Engineer: This site mixes greasy side chains and charged ones along exposed strands, so a binder has to cover the former without stranding the latter away from water. The target is a FixG C-terminal immunoglobulin-like domain-containing protein from Bacillota: MKKKRRRISGTGRTTLSPVDGGKTGKIQPVLQYQKPFSRPGSLTELFLLLKNNTSRRVEGWLTITPPPRWGIEPGKRLMIAIRPGGTIMAEFYLATPDLPGPGPHLLQITVTERNDLLAEAAFDLRAGLLFPVDG

The starting design is an antibody Fv, numbered sequentially along each chain: VH: QVQLVQSGAEVKKPGSSVKVSCEASGVTFSNSLFSWVRQAPGQGLEWMGGISTNNGKTNYAQKFQGRVTITADGLTSTVYMELSRLRSEDTAVYFCARKNGVIYDLDDERYIWGQGTMVTVSA VL: DIQMTQSPSSLSASVGDRVTITCRASQSIFLNLNWYQQKPGKAPSLLIFSASFLQSGVPSRFSGSGSGTDFTLTISSLQPEDFATYYCQQRRSYPYTFGQGTKVEIK

The predicted pose of the binder on its target:
Amino acid sequence: MKKKRRRISGTGRTTLSPVDGGKTGKIQPVLQYQKPFSRPGSLTELFLLLKNNTSRRVEGWLTITPPPRWGIEPGKRLMIAIRPGGTIMAEFYLATPDLPGPGPHLLQITVTERNDLLAEAAFDLRAGLLFPVDG
Amino acid sequence: QVQLVQSGAEVKKPGSSVKVSCEASGVTFSNSLFSWVRQAPGQGLEWMGGISTNNGKTNYAQKFQGRVTITADGLTSTVYMELSRLRSEDTAVYFCARKNGVIYDLDDERYIWGQGTMVTVSA
Amino acid sequence: DIQMTQSPSSLSASVGDRVTITCRASQSIFLNLNWYQQKPGKAPSLLIFSASFLQSGVPSRFSGSGSGTDFTLTISSLQPEDFATYYCQQRRSYPYTFGQGTKVEIK
């Protein structure tokens, strides 16, 4: 029996799809990381891909909301532009708190353009934790 | 197709200035951090300064403050480094390097270096 | 300025050996460390960014680890094409200083 996916230190990225129920048809988000969160207080770089499935240029705002008390850099709200059919990458860091608490540990994103909500999605960060979290 | 092409080698006298160009292609120029890094013969890499092309902000290592000027021209997608009051210790290969911003088109390169420009300062 | 100290300054190793190069920062740089490879007469090339992330196209035998002040570049099975000088660079704060370099010689 062969595993569908392998993780090797220093190679390949792990991909997370949004949890069900989000608005992801127009702007399709995917989250990636190479290194999981190895311990409480650890820092990891994340890569958010946003594919524009519409026929028009999107110019607007990406808002990234980490779970409570998690740190984020460079910031929560970033101006973006995506050509028709194009894909952009947003690079950012997340830091777990020393005591992350019980779940769910959701990273939430929205993409807005003027008055329109173009995407709304959440990612369950528990898949990237190498340590138990207590409630 | 993605590259940084620098101007050719230069021989300069002490006390003069040199201006090295770095022309970018295949990247989003307006979403870039360009750095200038030099390497004296047989020596290591030394960061001199950089420019963010989205706002024009520059930062220089203290050693070069007052002698180095880094500029960018978005119309030609070219970054320049000018080093004044040259002396023999400034003999080195000068590299430009480009990093994309944190928001970028997936087709954009993350890190690239120019081929280097030899600047020789001798009397 | 943040000082970056590499160790060793040079080393010799055989093809197939595991090679470890260390880099120490004078103050915490969190994960803001890059590793570069430079072959004679060439521009440097990026191997590792953000301490542990492998640049696209870099062979999987290269890996990086560490955070804060102590960082390691590892080559798990040295190859003839890995003869080069390796540099770390902190990118936490200006000026973005480099370590002094580690020359790797293959026998």

Analyst: Every structure and binding effect here is a computed best guess, not a measurement. At the start, heavy-chain CDR-H3 pairs backbone to backbone with target T87, M89 and E91, while the light chain lies against target L43, E45 and F47.

Engineer: The first round combines heavy-chain I103F and Y104D. I103 rests on target L78, I80 and A90; Y104 lies against target M89 and E91 and hydrogen-bonds to both. Does the pair make the binder stickier?

Analyst: No, it is predicted to be less sticky. No reliable pose emerges. Aspartate might repel target E91, or phenylalanine might be too bulky, but their effects can't be separated.

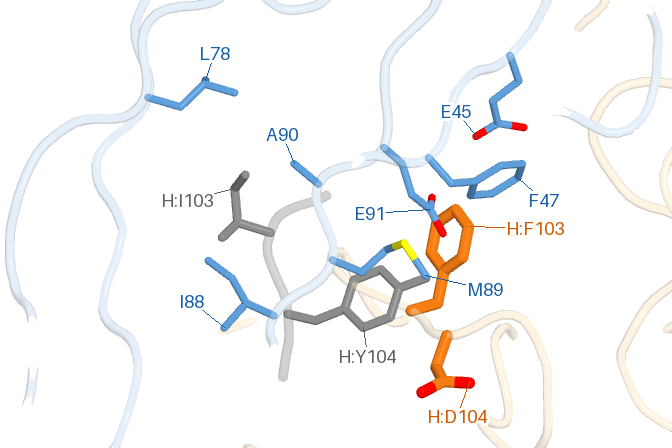
Heavy-chain I103F and Y104D laid onto the earlier pose near target L78, M89, A90 and E91, with old side chains gray, new ones orange and target residues blue. The close-ups each come from a single predicted structure, whose polar contacts are dashed; only those that persist from model to model count as bonds in the text.

Engineer: How does heavy-chain Y104I alone change affinity, replacing that same ring on target M89 and E91?

Analyst: It probably lowers it, and the predicted placement is uncertain. Isoleucine lacks both the flat ring and the hydroxyl, so it may suit this partly polar surface poorly.

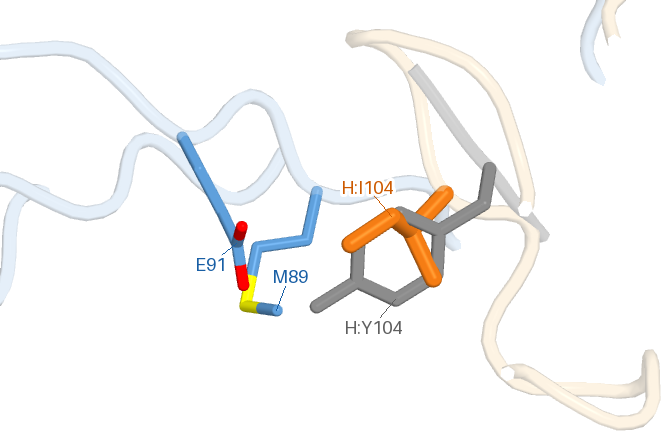
Heavy-chain Y104I with target M89 and E91.

Engineer: Light-chain L31, in CDR-L1, leans on target L43. In what direction, if any, would L31I move binding?

Analyst: Downward, by prediction. Isoleucine branches closer to the backbone, which could change the fit, but there is no trustworthy pose to show it.

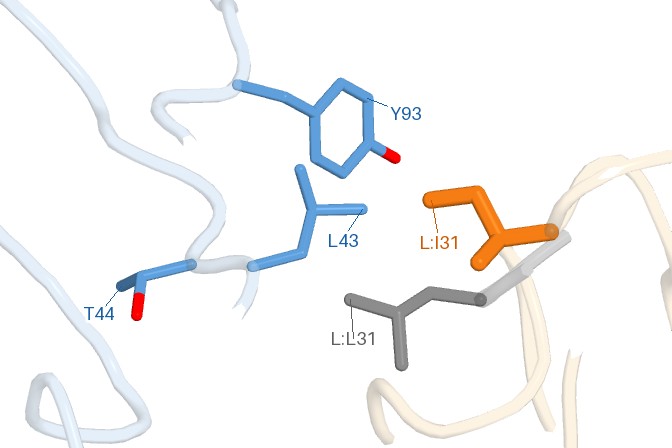
Light-chain L31I with target L43, T44 and Y93.

Engineer: Now heavy-chain Y104F, again over target M89 and E91, comes with light-chain F53Y, where the CDR-L2 ring touches target Q34, E45 and F47. Is that bad news?

Analyst: Yes, predicted binding suffers, and the pose is unresolved. Removing the heavy-chain hydroxyl could cost a hydrogen bond to target E91, but the added light-chain hydroxyl may also matter.

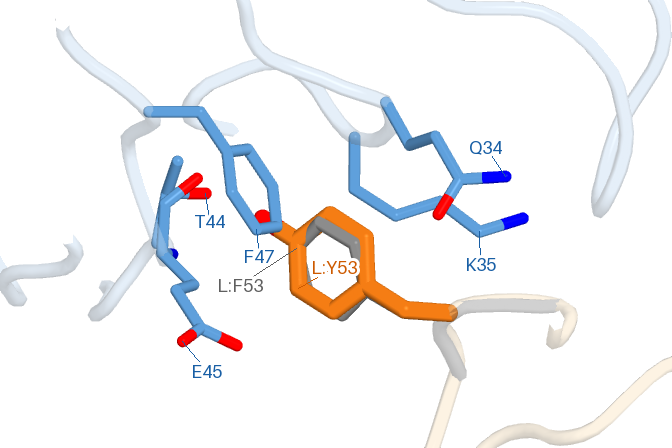
Light-chain F53Y laid onto the earlier pose near target Q34, E45 and F47.

Engineer: Heavy-chain D105 forms a salt bridge with target R83, and light-chain L54 grazes target Q34. Do D105R and L54V together make it stickier?

Analyst: No, less sticky in the prediction, with no dependable pose. Putting arginine opposite arginine is a plausible cause, though neither substitution is isolated.

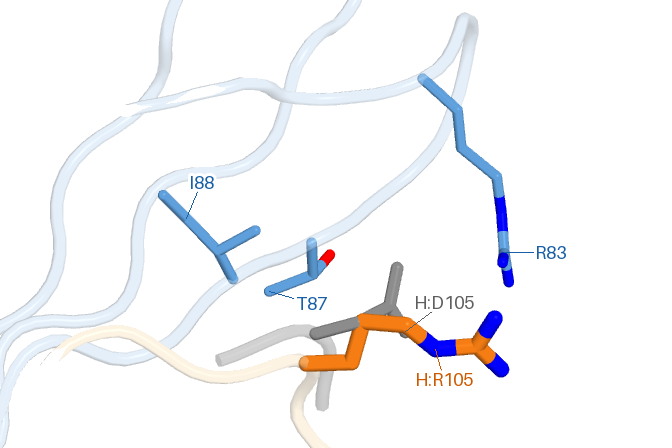
Heavy-chain D105R with target R83, T87 and I88.

Engineer: Light-chain F49, a framework residue, sits against target F47. How does F49L change affinity?

Analyst: It probably lowers it. The placement is again unclear, so lost ring-to-ring packing is only a guess. The starting design remains the best design so far.

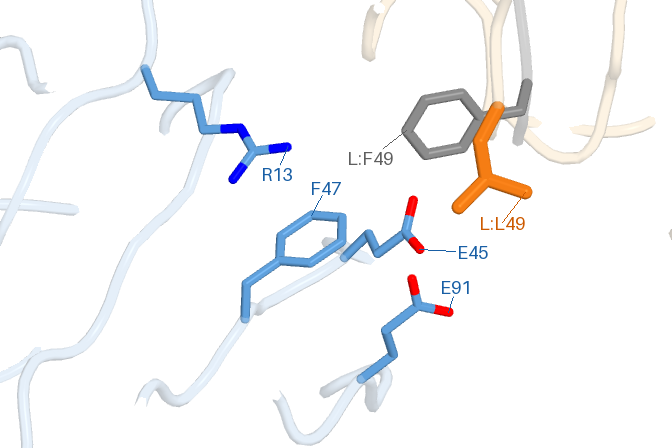
Light-chain F49L with target R13, E45, F47 and E91.

Engineer: This round pairs light-chain L31S and N32R. L31 touches target L43, while N32 only brushes target Y93. Which way does binding move?

Analyst: Sharply upward, in the prediction, and both are carried forward. The pose shifts. Light-chain S31 hydrogen-bonds to target Q34 and E45, while R32 forms salt bridges with target E45 and E91 and lies against Y93. Heavy-chain Y104 gives up its hydrogen bond to target E91, and D107 trades target R83 for the T87 backbone. Supplying donors and positive charge to the glutamates likely explains the gain, with credit going to the pair.

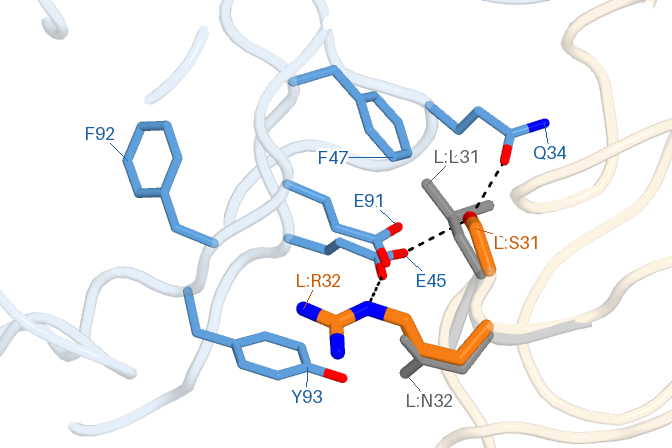
Light-chain N32R and L31S near target Q34, E45, E91 and Y93, with the old binder laid onto the new pose.

Engineer: On that design, heavy-chain I103 rests on target I88 and A90, and light-chain S31 bonds to target Q34 and E45. Are I103P and S31D bad news?

Analyst: Yes, predicted binding suffers badly. The pose shifts, and the proline touches target L78 and I80 as well as I88 and A90. The aspartate hydrogen-bonds to target Y93 but sits close to E45. Charge repulsion may outweigh the extra packing, though proline could also strain CDR-H3.

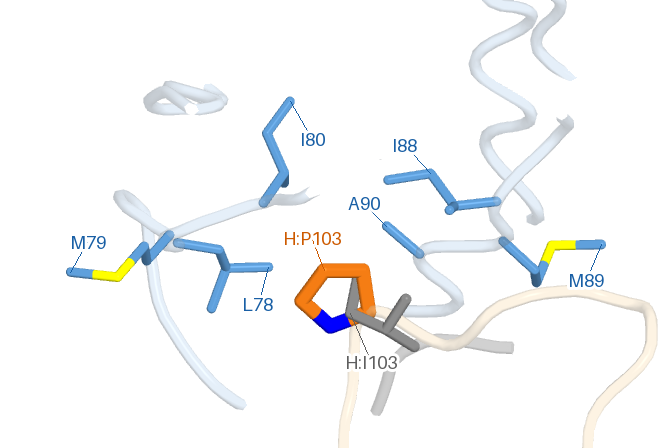
Heavy-chain I103P with target L78, I80, I88 and A90.

Engineer: Does heavy-chain D105Q, at the salt bridge to target R83, make it stickier?

Analyst: No, it is predicted to be about equally sticky, so D105 stays. Glutamine lies against target R83 and I88 and hydrogen-bonds to the backbone of A81. The salt bridge seems replaceable by neutral contacts.

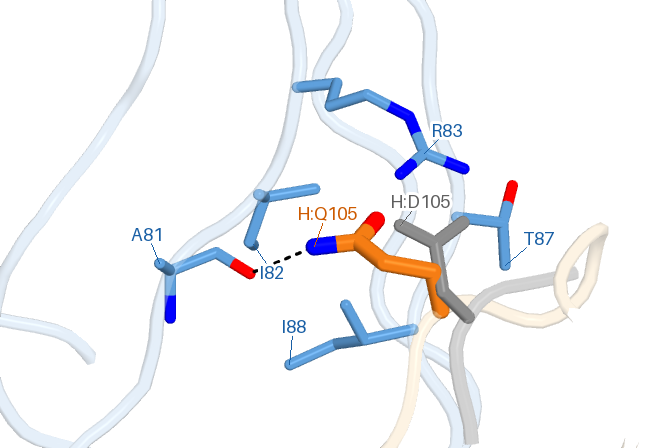
Heavy-chain D105Q with target A81, R83 and I88.

Engineer: Light-chain R91, in CDR-L3, has no lasting contact with the target. How does R91Y change affinity?

Analyst: It probably raises it, giving a new best design so far. The tyrosine lies against target E91 and hydrogen-bonds to it. Light-chain S50 gains hydrogen bonds to target R13, and R92 to target Y93, although S31 loses target Q34. A rigid ring may position a donor better than the flexible arginine does.

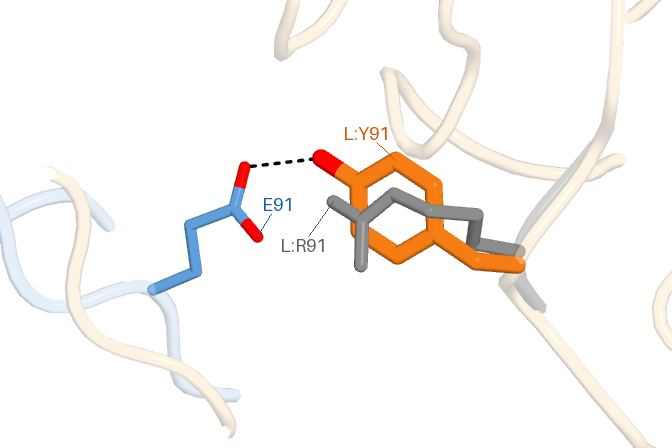
Light-chain R91Y with target E91.

Engineer: Heavy-chain Y104 still pairs with the backbone of target M89 and covers M89 and E91. In what direction would Y104E move binding?

Analyst: Steeply downward, by prediction. The backbone pairing survives, but the new carboxylate sits near target E91. Repulsion is the likely cause, and it could also contribute in the earlier round with Y104D.

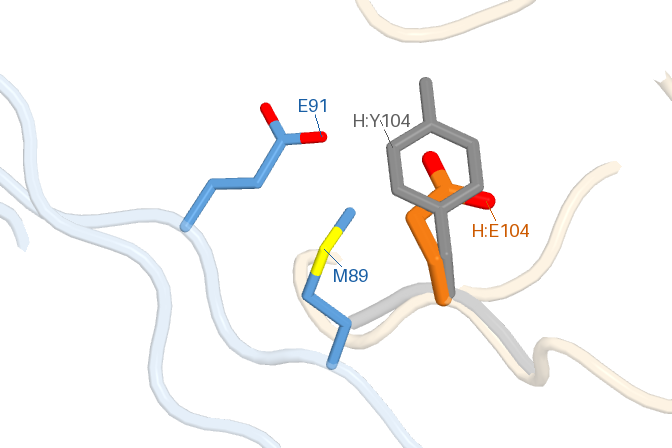
Heavy-chain Y104E with target M89 and E91.

Engineer: Light-chain S52, in CDR-L2, only skims target T11 and R13. Is S52L bad news?

Analyst: No, the predicted news is neutral, and serine stays. Leucine settles against target R13, but covering a flexible, charged side chain may be worth little.

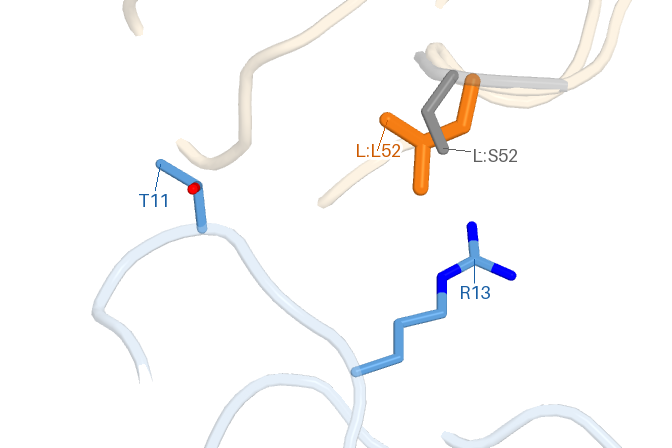
Light-chain S52L with target T11 and R13.

Engineer: Take heavy-chain Y104K with light-chain F53Y. Y104 covers target M89 and E91, and F53 now lies on target R13 and M89. Is the binder stickier?

Analyst: No, about equally sticky in the prediction, so neither is kept. Lysine retains the backbone pairing and packing and adds a salt bridge to target E91. The tyrosine adds contact with target T11 and a hydrogen bond to Q32. Lysine may be an adequate stand-in for the ring, though the substitutions could be offsetting each other.

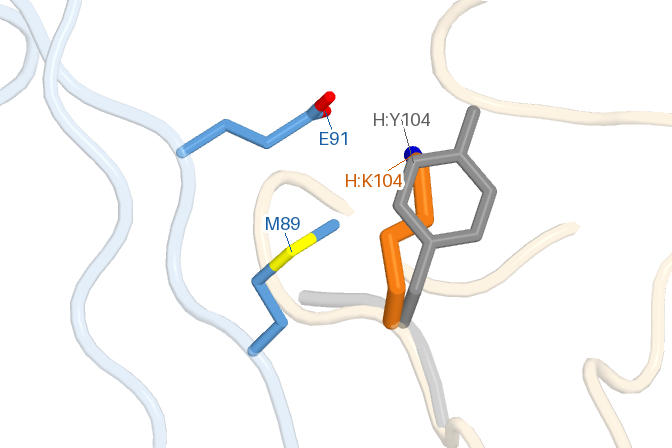
Heavy-chain Y104K with target M89 and E91.

Engineer: Heavy-chain I103 sits on target I88 and A90, and light-chain Y91 bonds to target E91. How do I103R and Y91H together change affinity?

Analyst: They probably lower it greatly. The arginine only grazes target M79, the histidine makes no stable contact, and heavy-chain V102 loses its packing and its backbone bond to target E91. A charge may fit the greasy patch poorly, and histidine may be too short, but the blame can't be divided.

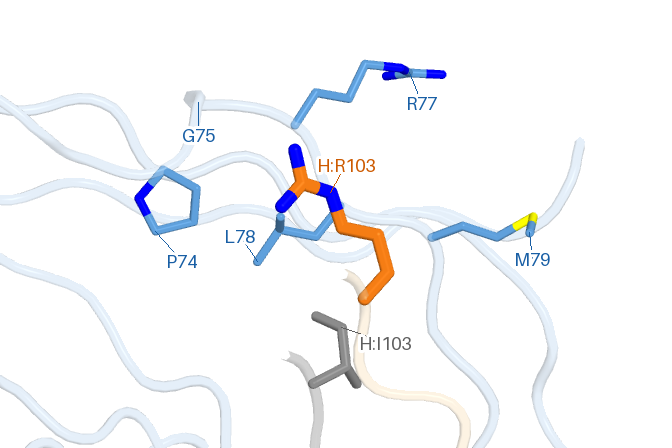
Heavy-chain I103R near target P74, L78 and M79, with the old binder laid onto the new pose.

Engineer: Heavy-chain D108 makes only faint contact with target R83. Which way would D108G move binding?

Analyst: Far downward, in the prediction. Glycine has no persistent target contact, but the contact changes don't explain so large a drop. Perhaps aspartate helps hold CDR-H3 in shape, and glycine loosens it.

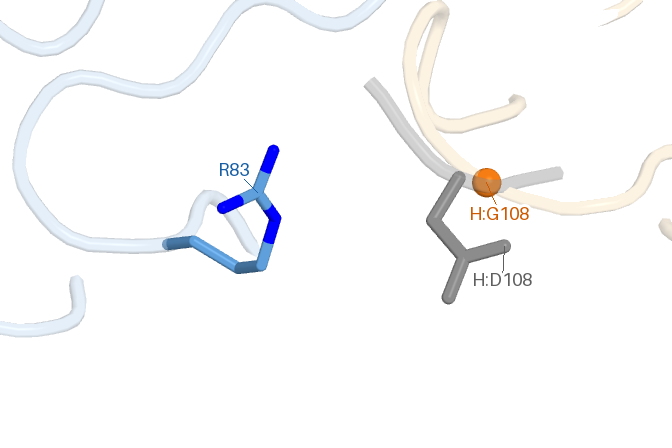
Heavy-chain D108G with target R83.

Engineer: Which design comes out best overall?

Analyst: The one carrying light-chain L31S, N32R and R91Y, with the heavy chain unchanged. It is predicted to bind far better than the start, with a confidently modelled interface: VH: QVQLVQSGAEVKKPGSSVKVSCEASGVTFSNSLFSWVRQAPGQGLEWMGGISTNNGKTNYAQKFQGRVTITADGLTSTVYMELSRLRSEDTAVYFCARKNGVIYDLDDERYIWGQGTMVTVSA VL: DIQMTQSPSSLSASVGDRVTITCRASQSIFSRLNWYQQKPGKAPSLLIFSASFLQSGVPSRFSGSGSGTDFTLTISSLQPEDFATYYCQQYRSYPYTFGQGTKVEIK

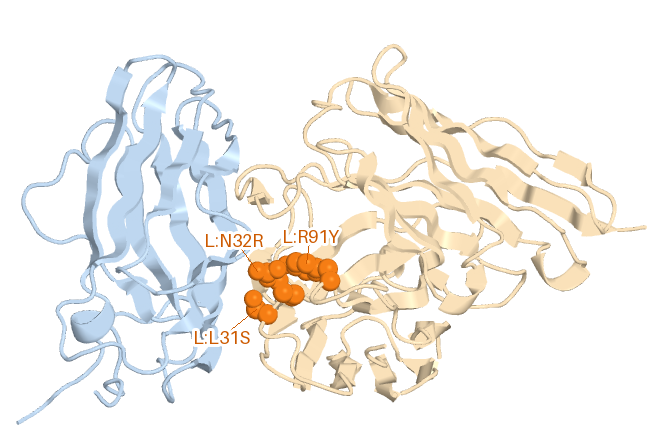
The whole final complex, with the target pale blue, the binder pale orange and side chains that differ from the start as orange spheres.

Engineer: So what does this target want from a binder?

Analyst: The predictions favor a CDR-H3 that pairs like an extra strand, with heavy-chain V102, Y104 and L106 bonding to the backbone of target E91, M89 and T87. Hydrophobic side chains at heavy-chain 102, 103 and 106 cover target L78, I88, A90 and L49. Heavy-chain 104 suits tyrosine and perhaps lysine, while 105 accepts aspartate or glutamine beside target R83.

They also favor donors and positive charge around target E45 and E91: a small polar residue at light-chain 31, arginine at 32 and tyrosine at 91. Light-chain S50 and F53 meet target R13, while F30 and R92 lie against target Y93.

They argue against an acid at heavy-chain 104 and glycine at heavy-chain 108. On the weaker evidence of paired substitutions, they also discourage an acid at light-chain 31, histidine at light-chain 91, arginine at heavy-chain 105, and replacing heavy-chain I103 with phenylalanine, proline or arginine.